User: The target is a type II toxin-antitoxin system death-on-curing family toxin from Enterococcus faecium.

Target sequence: MRYLSTKEIIKINAKVILRHSPGEMIGVKDANALDMAVKQPSQAVFNQELYPEVYEKAAILAINLAKKHPFHNGNKRTALVAMLLFLQWIVGNSGLELVDWFFIYFSLHNIYYTK

Starting nanobody, numbered sequentially: QVQLVESGGGLVQAGGSLRLSCAASGFTSEIIAIYWYRQAPGKEREWVAAIIPIVDAIRYADSVKGRFTISRDNAKNTVYLQMNSLKPEDTAVYYCNVETISPSGRVSSYWGQGTQVTVSA

Folding the sequences together gives this model.
């Protein structure tokens, strides 16, 4: 399983801001929230993974980045790009099927419509 | 022990220049970003300039672009902010801020105490 590191997610955040909202401040706002978001996809309790399926891992990574606001700006775009990169590296070189993209899209909609 | 010390602030007339320094010591983790921020009385702190080594980028707020230059001297562990064509609106306390990452992936943020810049009309 290829998980994204904290440094890789910080790079994603910087790149999405530089490309899409270049006037906004770059940087980590909540280091504990970031650490939790990075580590939660691999979390296990009693040797049982909490998120055993790849789509579950991708979804929880995206949810935490978008909702817990570990960065000053670009949290939702960072969440989207991080999730897609995670899926591409794992599911990856075989490509994602249309059904897989539907589940990703549905998960992202839940992020945008949660309070 | 990590220390950040800003210097170089002062009083200057509009159109003048100042060079701020931020001397860094005691860092043992990888530096991932270096920022200058400023805060005017009664206003929120705003970022001014950034060096982001992990993406080889230097960035400026629109309000200072073309007038301010951020730079770094690794041999001296010092970050500079060259401020040219200063305006009264640039009057603020200027802070340097450094973010690091530990080998375990923990991000830490360190702030200096600030240096006052006052630009008279």
């Amino acid at each position: 399983m290829r998980y994204l590191s904290t440094k890789e997610i910080i790079k994603i955040n910087a790149k999405v801001i530089l490309r899409h909202s270049p006037g906004e401040m770059i940087g980590v706002k909540d280091a504990n929230a970031l650490d939790m978001a990075v580590k939660q996809p691999s979390q296990a309790v009693f040797n049982q993974e909490l998120y055993p399926e790849v789509y579950e891992k991708a979804a929880i990574l995206a949810i935490n980045l978008a909702k817990k606001h570990p960065f000053h700006n670009g949290n939702k775009r960072t969440a989207l790009v991080a999730m897609l990169l995670f899926l591409q590296w794992i599911v990856g070189n075989s490509g994602l099927e249309l059904v897989d993209w539907f589940f990703i899209y549905f998960s992202l909609h839940n992020i945008y419509y949660t309070k | 022990q990590v220390q950040l010390v800003e210097s170089g602030g002062g009083l200057v007339q509009a159109g003048g220049s100042l060079r701020l320094s931020c001397a860094a010591s005691g860092f043992t983790s990888e530096i991932i970003a270096i920022y200058w921020y400023r805060q005017a009385p009664g206003k929120e702190r705003e970022w001014v300039a950034a060096i982001i080594p992990i993406v080889d980028a230097i960035r400026y707020a629109d309000s200072v672009k073309g007038r301010f230059t951020i730079s770094r001297d690794n041999a001296k562990n010092t970050v500079y902010l060259q401020m040219n064509s200063l305006k009264p609106e640039d009057t603020a306390v200027y802070y340097c801020n450094v973010e690091t990452i530990s080998p375990s992936g923990r991000v830490s943020s360190y702030w200096g105490q600030g240096t006052q810049v006052t630009v008279s009309a």

Advisor: All structures and binding effects here are model predictions, so experiments could show something different.

User: What does V55→Y + R59→L + I101→W do? In the binder, V55 lies against the target's K11, A14 and K15, R59 touches L18 and hydrogen-bonds to P22's backbone, and I101 rests on T6 and K7.

Advisor: Predicted affinity is far lower, and no reliable pose emerges. The rings may crowd the target's helix, and leucine cannot make arginine's hydrogen bond, but these effects can't be separated. The starting design remains the current lead.

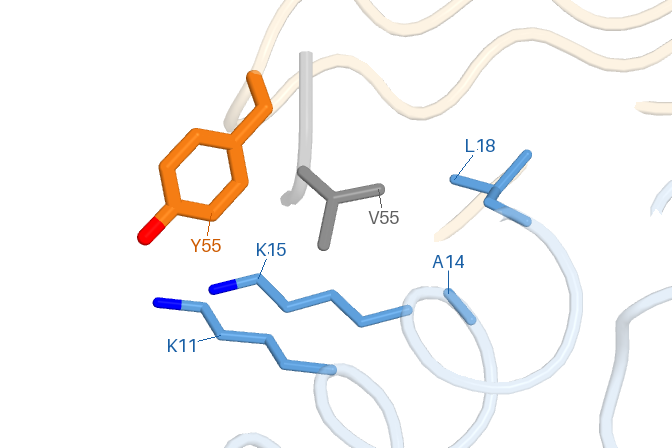
V55→Y overlaid on the earlier pose near K11, A14, K15 and L18, with old side chains gray, new ones orange and target residues blue. Each close-up shows one of several predicted models, with close polar atoms joined by dashes; only those that persist from model to model count as bonds in the text.

User: And I52→Y, in CDR2? The isoleucine contacts I26 in a target loop.

Advisor: Predicted affinity is higher, making this the current lead. Tyrosine keeps the contact and adds a hydrogen bond to I26's backbone. That probably outweighs two losses elsewhere: binder Y35's packing on I26 and binder E99's bond to the target's V28.

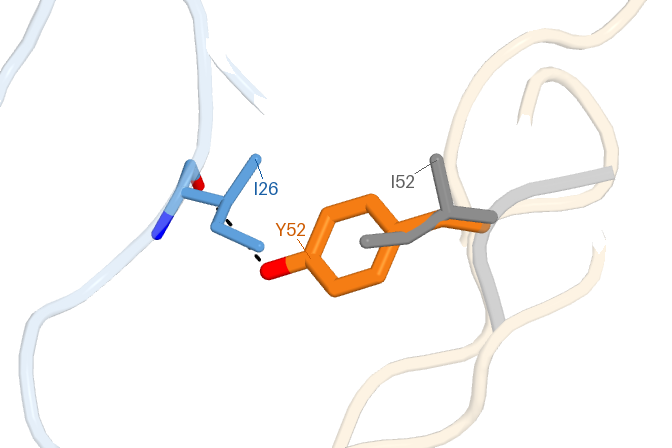
I52→Y beside the target's I26.

User: E30 in CDR1 forms a salt bridge with the target's K7. What about E30→Q?

Advisor: The mutant has far lower predicted affinity. Glutamine still hydrogen-bonds to K7, but it is neutral. Since the two side chains are so similar in shape, the charge is probably what matters.

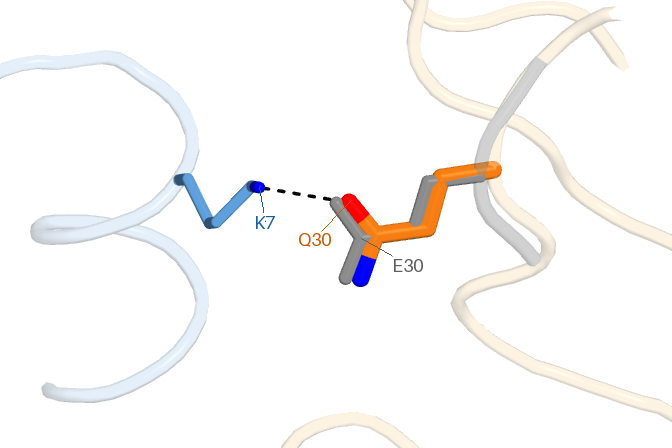
E30→Q with the target's K7.

User: How does R59→Q fare? In the current lead, this CDR2 arginine touches the target's L18 and P22 and bonds to the backbone of P22 and E24.

Advisor: It gives higher predicted affinity and is carried forward with Y52. Glutamine keeps those backbone bonds and also bonds to I26's backbone while nestling against that residue. An amide both donates and accepts hydrogen bonds, which likely suits this exposed loop backbone.

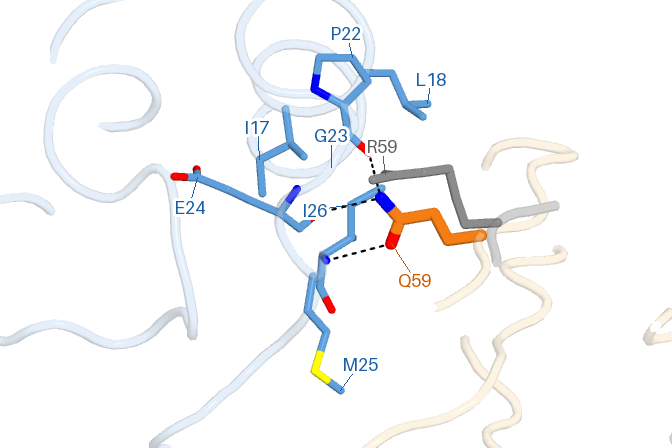
R59→Q near the target's L18, P22, E24 and I26.

User: What about Y52→I + I54→V + Q59→R? Y52 and Q59 bond to the target's loop, and I54 in CDR2 leans on its K7 and K11.

Advisor: Predicted affinity is much lower. I52 only packs against I26, R59 bonds only to P22, and V54 touches just K11. Binder Y35 regains a bond to I26, but undoing both earlier gains plausibly costs more. Valine's own share is unclear.

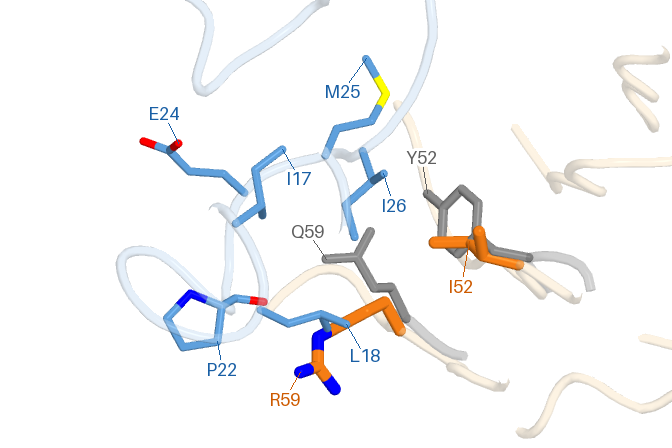
Q59→R and Y52→I near the target's L18, P22, E24 and I26.

User: And Y52→I + I54→R + G105→P? Besides the Y52 and I54 contacts, this involves CDR3's G105, whose backbone hydrogen-bonds to the target's T6.

Advisor: Here predicted affinity is far lower, with no trustworthy pose. Arginine would put positive charge near the target's lysines, proline restricts the backbone and lacks an amide hydrogen, and the tyrosine hydroxyl is gone. Any of these could contribute.

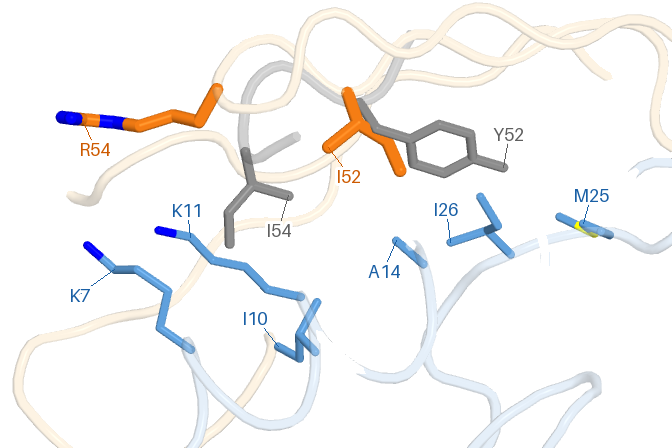
I54→R and Y52→I overlaid on the earlier pose, near the target's K7, I10, K11 and I26.

User: Consider I54→E + E99→R + I101→W. I54 contacts the target's K7 and K11, while in CDR3, E99 grazes V28 and I101 sits on T6 and K7.

Advisor: The result is much lower predicted affinity and an uncertain pose. Glutamate might look suited to the lysines, but any benefit is hidden in the combination. W101 also appeared in an earlier mutant without a reliable pose, making its bulk a suspect, though it is not isolated.

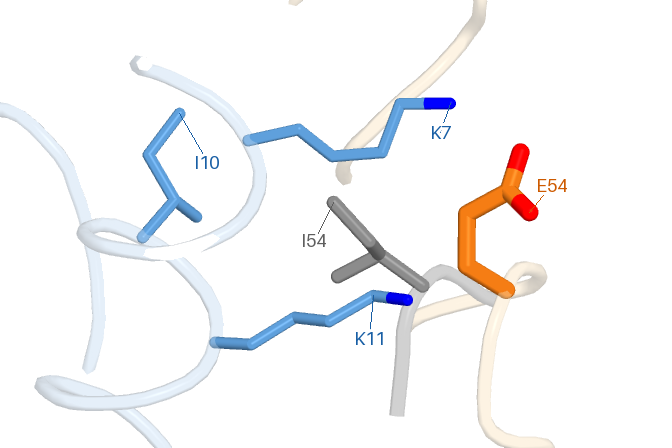
I54→E overlaid on the earlier pose, near the target's K7, I10 and K11.

User: A33 in CDR1 has no consistent contact with the target. What happens with A33→F?

Advisor: Predicted affinity is about the same, so the current lead stays. The ring reaches the target's I10, I26 and G27, while binder Y37 loses touch with M25. There seems to be room for a ring, but the added contacts bring no net gain.

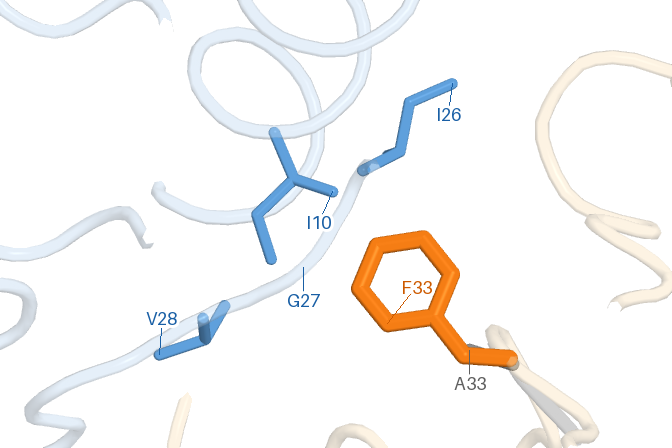
A33→F among the target's I10, I26, G27 and V28.

User: What of S29→D + Y52→I + Q59→R? S29 in CDR1 makes no lasting contact, whereas Y52 and Q59 bond to the target's loop backbone.

Advisor: Predicted affinity ends up far lower, and the binder cannot be placed reliably. This amounts to the starting design plus D29, so giving up both gains is a likely part of the cause. The aspartate's effect is unresolved.

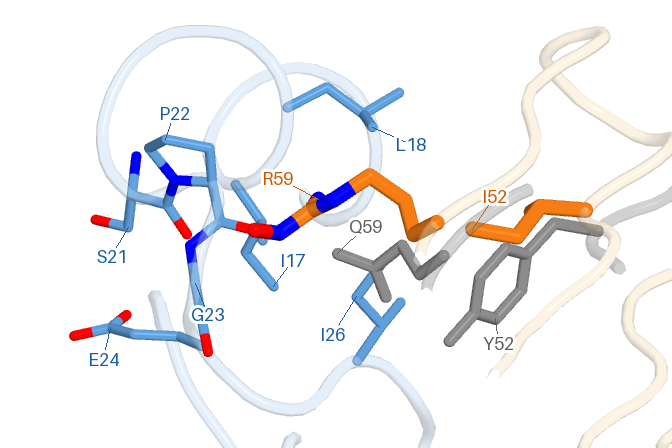
Q59→R and Y52→I near the target's L18, P22, E24 and I26.

User: S104 in CDR3 just brushes the target's K39. What does S104→R do?

Advisor: It leaves predicted affinity essentially unchanged and is not kept. Arginine also only skims K39, so its charge probably stays out in solvent.

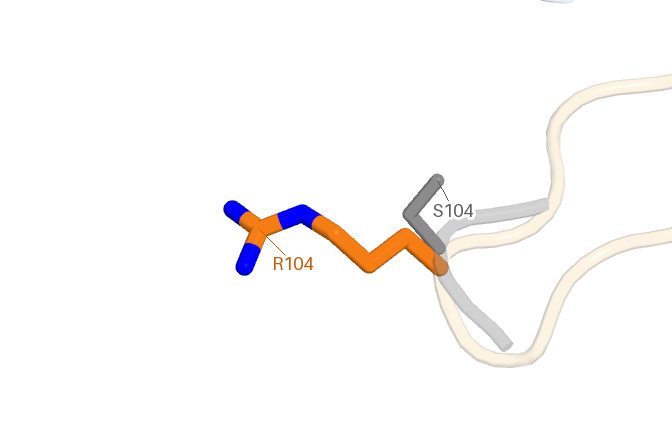
S104→R, with no target residue close enough to draw.

User: How about V107→A? This CDR3 valine rests against the target's V28.

Advisor: Predicted affinity is far lower. Alanine loses V28 and scarcely reaches the target's A31, and a new contact between binder I32 and target I10 doesn't compensate. Valine's branches likely fill a hydrophobic space that a methyl group leaves open.

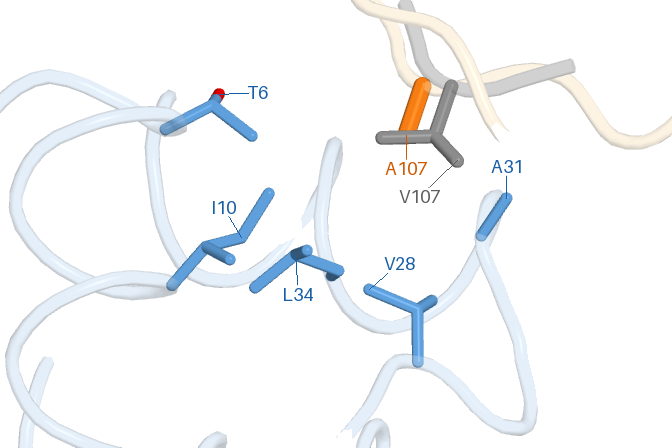
V107→A near the target's T6, I10, V28, A31 and L34.

User: And V55→W? In the current lead, this CDR2 valine contacts K11 and A14 on the target's helix.

Advisor: That mutant shows much lower predicted affinity. Tryptophan touches I10 as well as K11 and A14, but the neighboring binder residue I54 loses K11. The large ring may disturb how CDR2 sits on the helix.

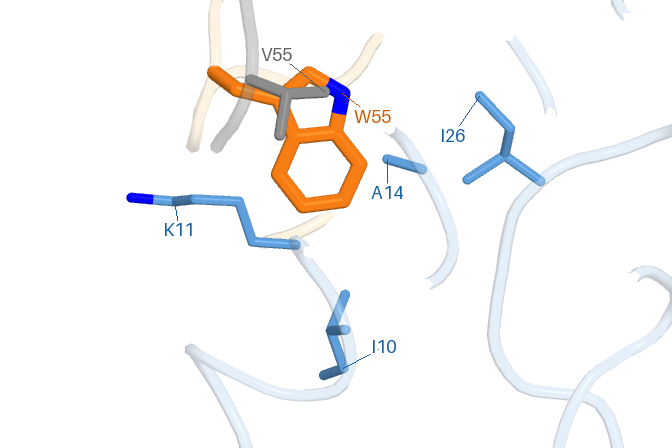
V55→W near the target's I10, K11, A14 and I26.

User: What about Y35→F + I54→H + R106→M? Y35 touches the target's M25, and I54 its K7 and K11. R106 in CDR3 hydrogen-bonds to the target's N32 and forms a salt bridge with D35.

Advisor: Together they give lower predicted affinity. F35 retains M25, H54 lies on I10 and K11, and M106 contacts A31 and D35 without arginine's polar bonds. Binder V55 also loses K11. The missing salt bridge is one plausible cause among several.

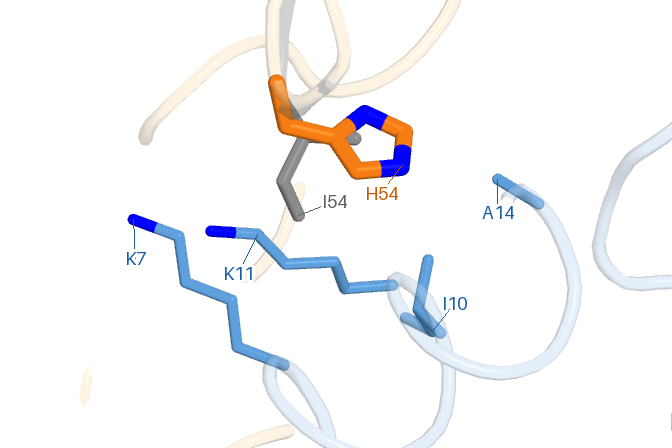
I54→H near the target's K7, I10, K11 and A14.

User: What does S104→E do, given the serine's faint contact with the target's K39?

Advisor: Predicted affinity hardly moves, and serine stays. Glutamate forms no salt bridge with K39. With neither charge making a difference, this side chain probably lies outside the working interface.

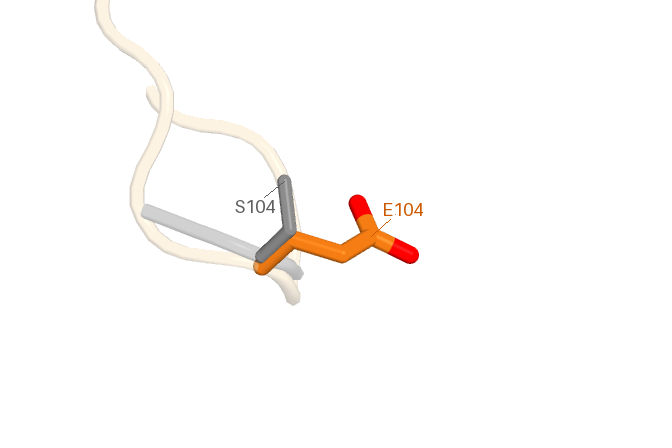
S104→E, with no target residue near enough to show.

User: How does V55→P compare, replacing the valine that lies on the target's K11 and A14?

Advisor: Its predicted affinity is lower. Proline keeps only A14, while binder I54 loses K7 and binder Y37 loses M25. Proline may reshape the loop, so this result and tryptophan's both suggest that valine's snug fit is easily upset.

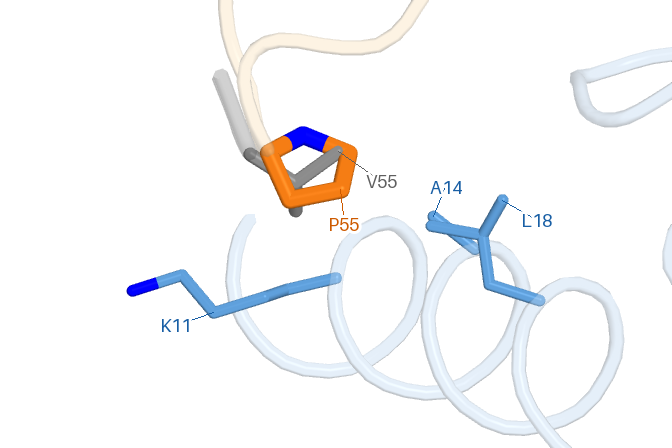
V55→P near the target's K11, A14 and L18.

User: What about A33→F + Y52→I + I101→L? A33 has no regular contact, Y52 packs and bonds with the target's I26, and I101 touches its T6 and K7.

Advisor: Predicted affinity is higher, and this becomes the current lead, with Q59 retained. F33 contacts the target's I10, I26, G27 and V28. I52 still touches I26, binder Y35 takes up a bond to that backbone, and L101 keeps T6 and K7.

F33 made no difference alongside Y52, so perhaps the smaller I52 lets its ring settle better. Leucine may also help, and no single mutation can be credited.

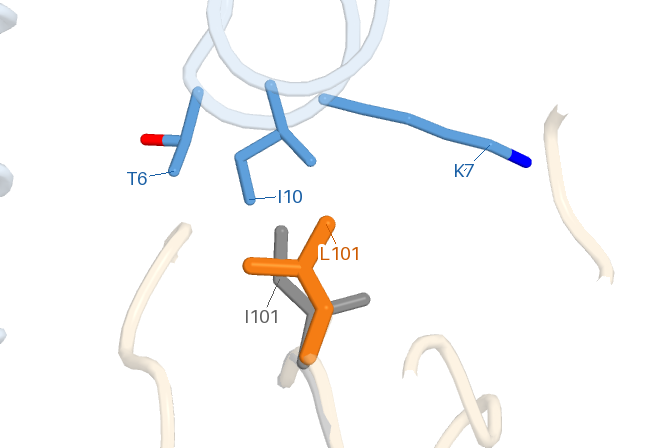
I101→L near the target's T6, K7 and I10.

User: A57 in CDR2 touches the target's L18. What happens with A57→Y?

Advisor: There is no real change in predicted affinity, so alanine stays. Tyrosine also rests on L18. Binder V107 gains the target's A31 while V55 loses K15, and the site seems to accept bulk without rewarding it.

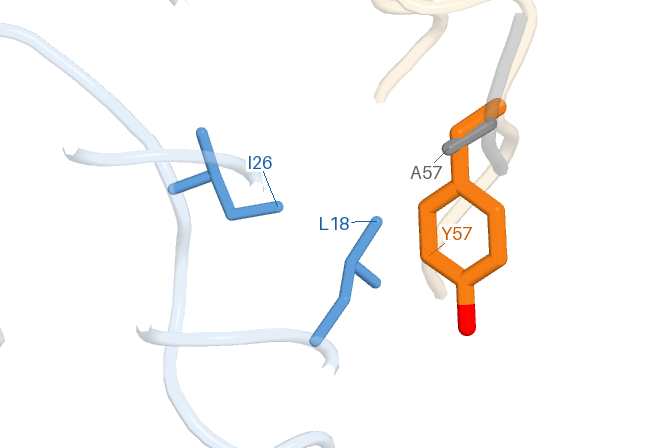
A57→Y near the target's L18 and I26.

User: And I54→Q? In the current lead, I54 lies against the target's I10 and K11.

Advisor: Predicted affinity comes out about level, and the current lead stands. Glutamine contacts K7 and K11 and hydrogen-bonds to K7's backbone. That may offset the lost packing against I10.

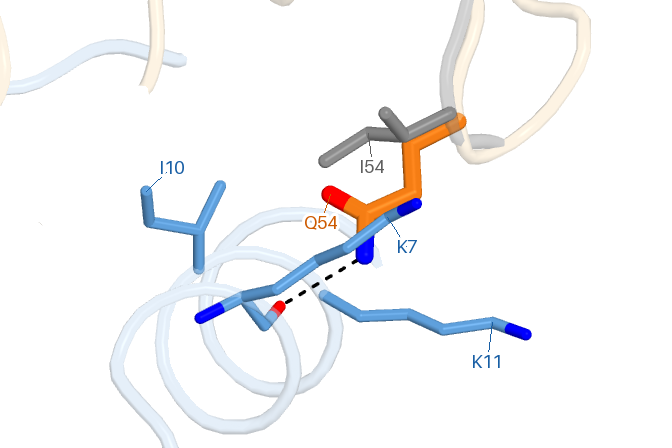
I54→Q near the target's K7, I10 and K11.

User: Which design is best overall, and what does this target want from a binder?

Advisor: The best carries A33→F + R59→Q + I101→L, with position 52 back to isoleucine. Its modelled interface is confident, and its predicted affinity is far higher than the starting design's.

Final sequence: QVQLVESGGGLVQAGGSLRLSCAASGFTSEIIFIYWYRQAPGKEREWVAAIIPIVDAIQYADSVKGRFTISRDNAKNTVYLQMNSLKPEDTAVYYCNVETLSPSGRVSSYWGQGTQVTVSA

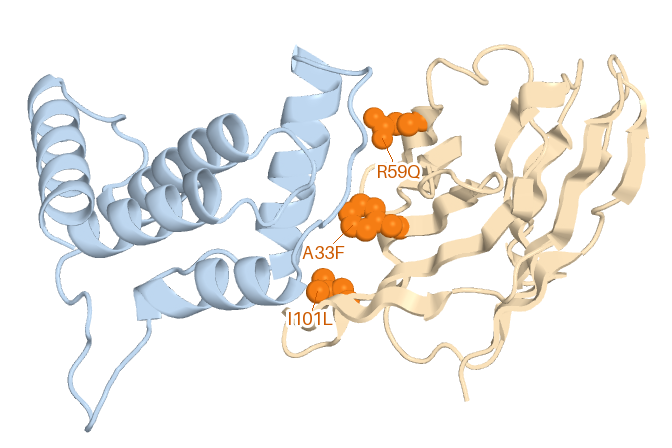
The whole final complex, with the target pale blue, the binder pale orange and side chains that differ from the start as orange spheres.

Along the target's helix, the predictions favor a negative charge at binder position 30 to pair with K7, a compact valine at 55 against A14, and an aliphatic side chain at 101 over T6 and K7, where G105's backbone also bonds to T6. Nearby, V107 covers the target's V28.

At the target's loop from P22 to V28, they favor backbone hydrogen bonds combined with hydrophobic packing. Glutamine suits binder position 59, and Y35 and W47 cover the target's M25. Tyrosine at 52 helps when 33 is alanine, but the best combination has F33 and I52 together with L101.

Binder position 54 accepts isoleucine or glutamine, 57 accepts alanine or tyrosine, and 104 tolerates either charge. The predictions argue against neutralizing E30, shrinking V107, or placing tryptophan or proline at 55. Tryptophan at 101, proline at 105 and methionine at 106 also call for caution, though each appears only alongside other mutations.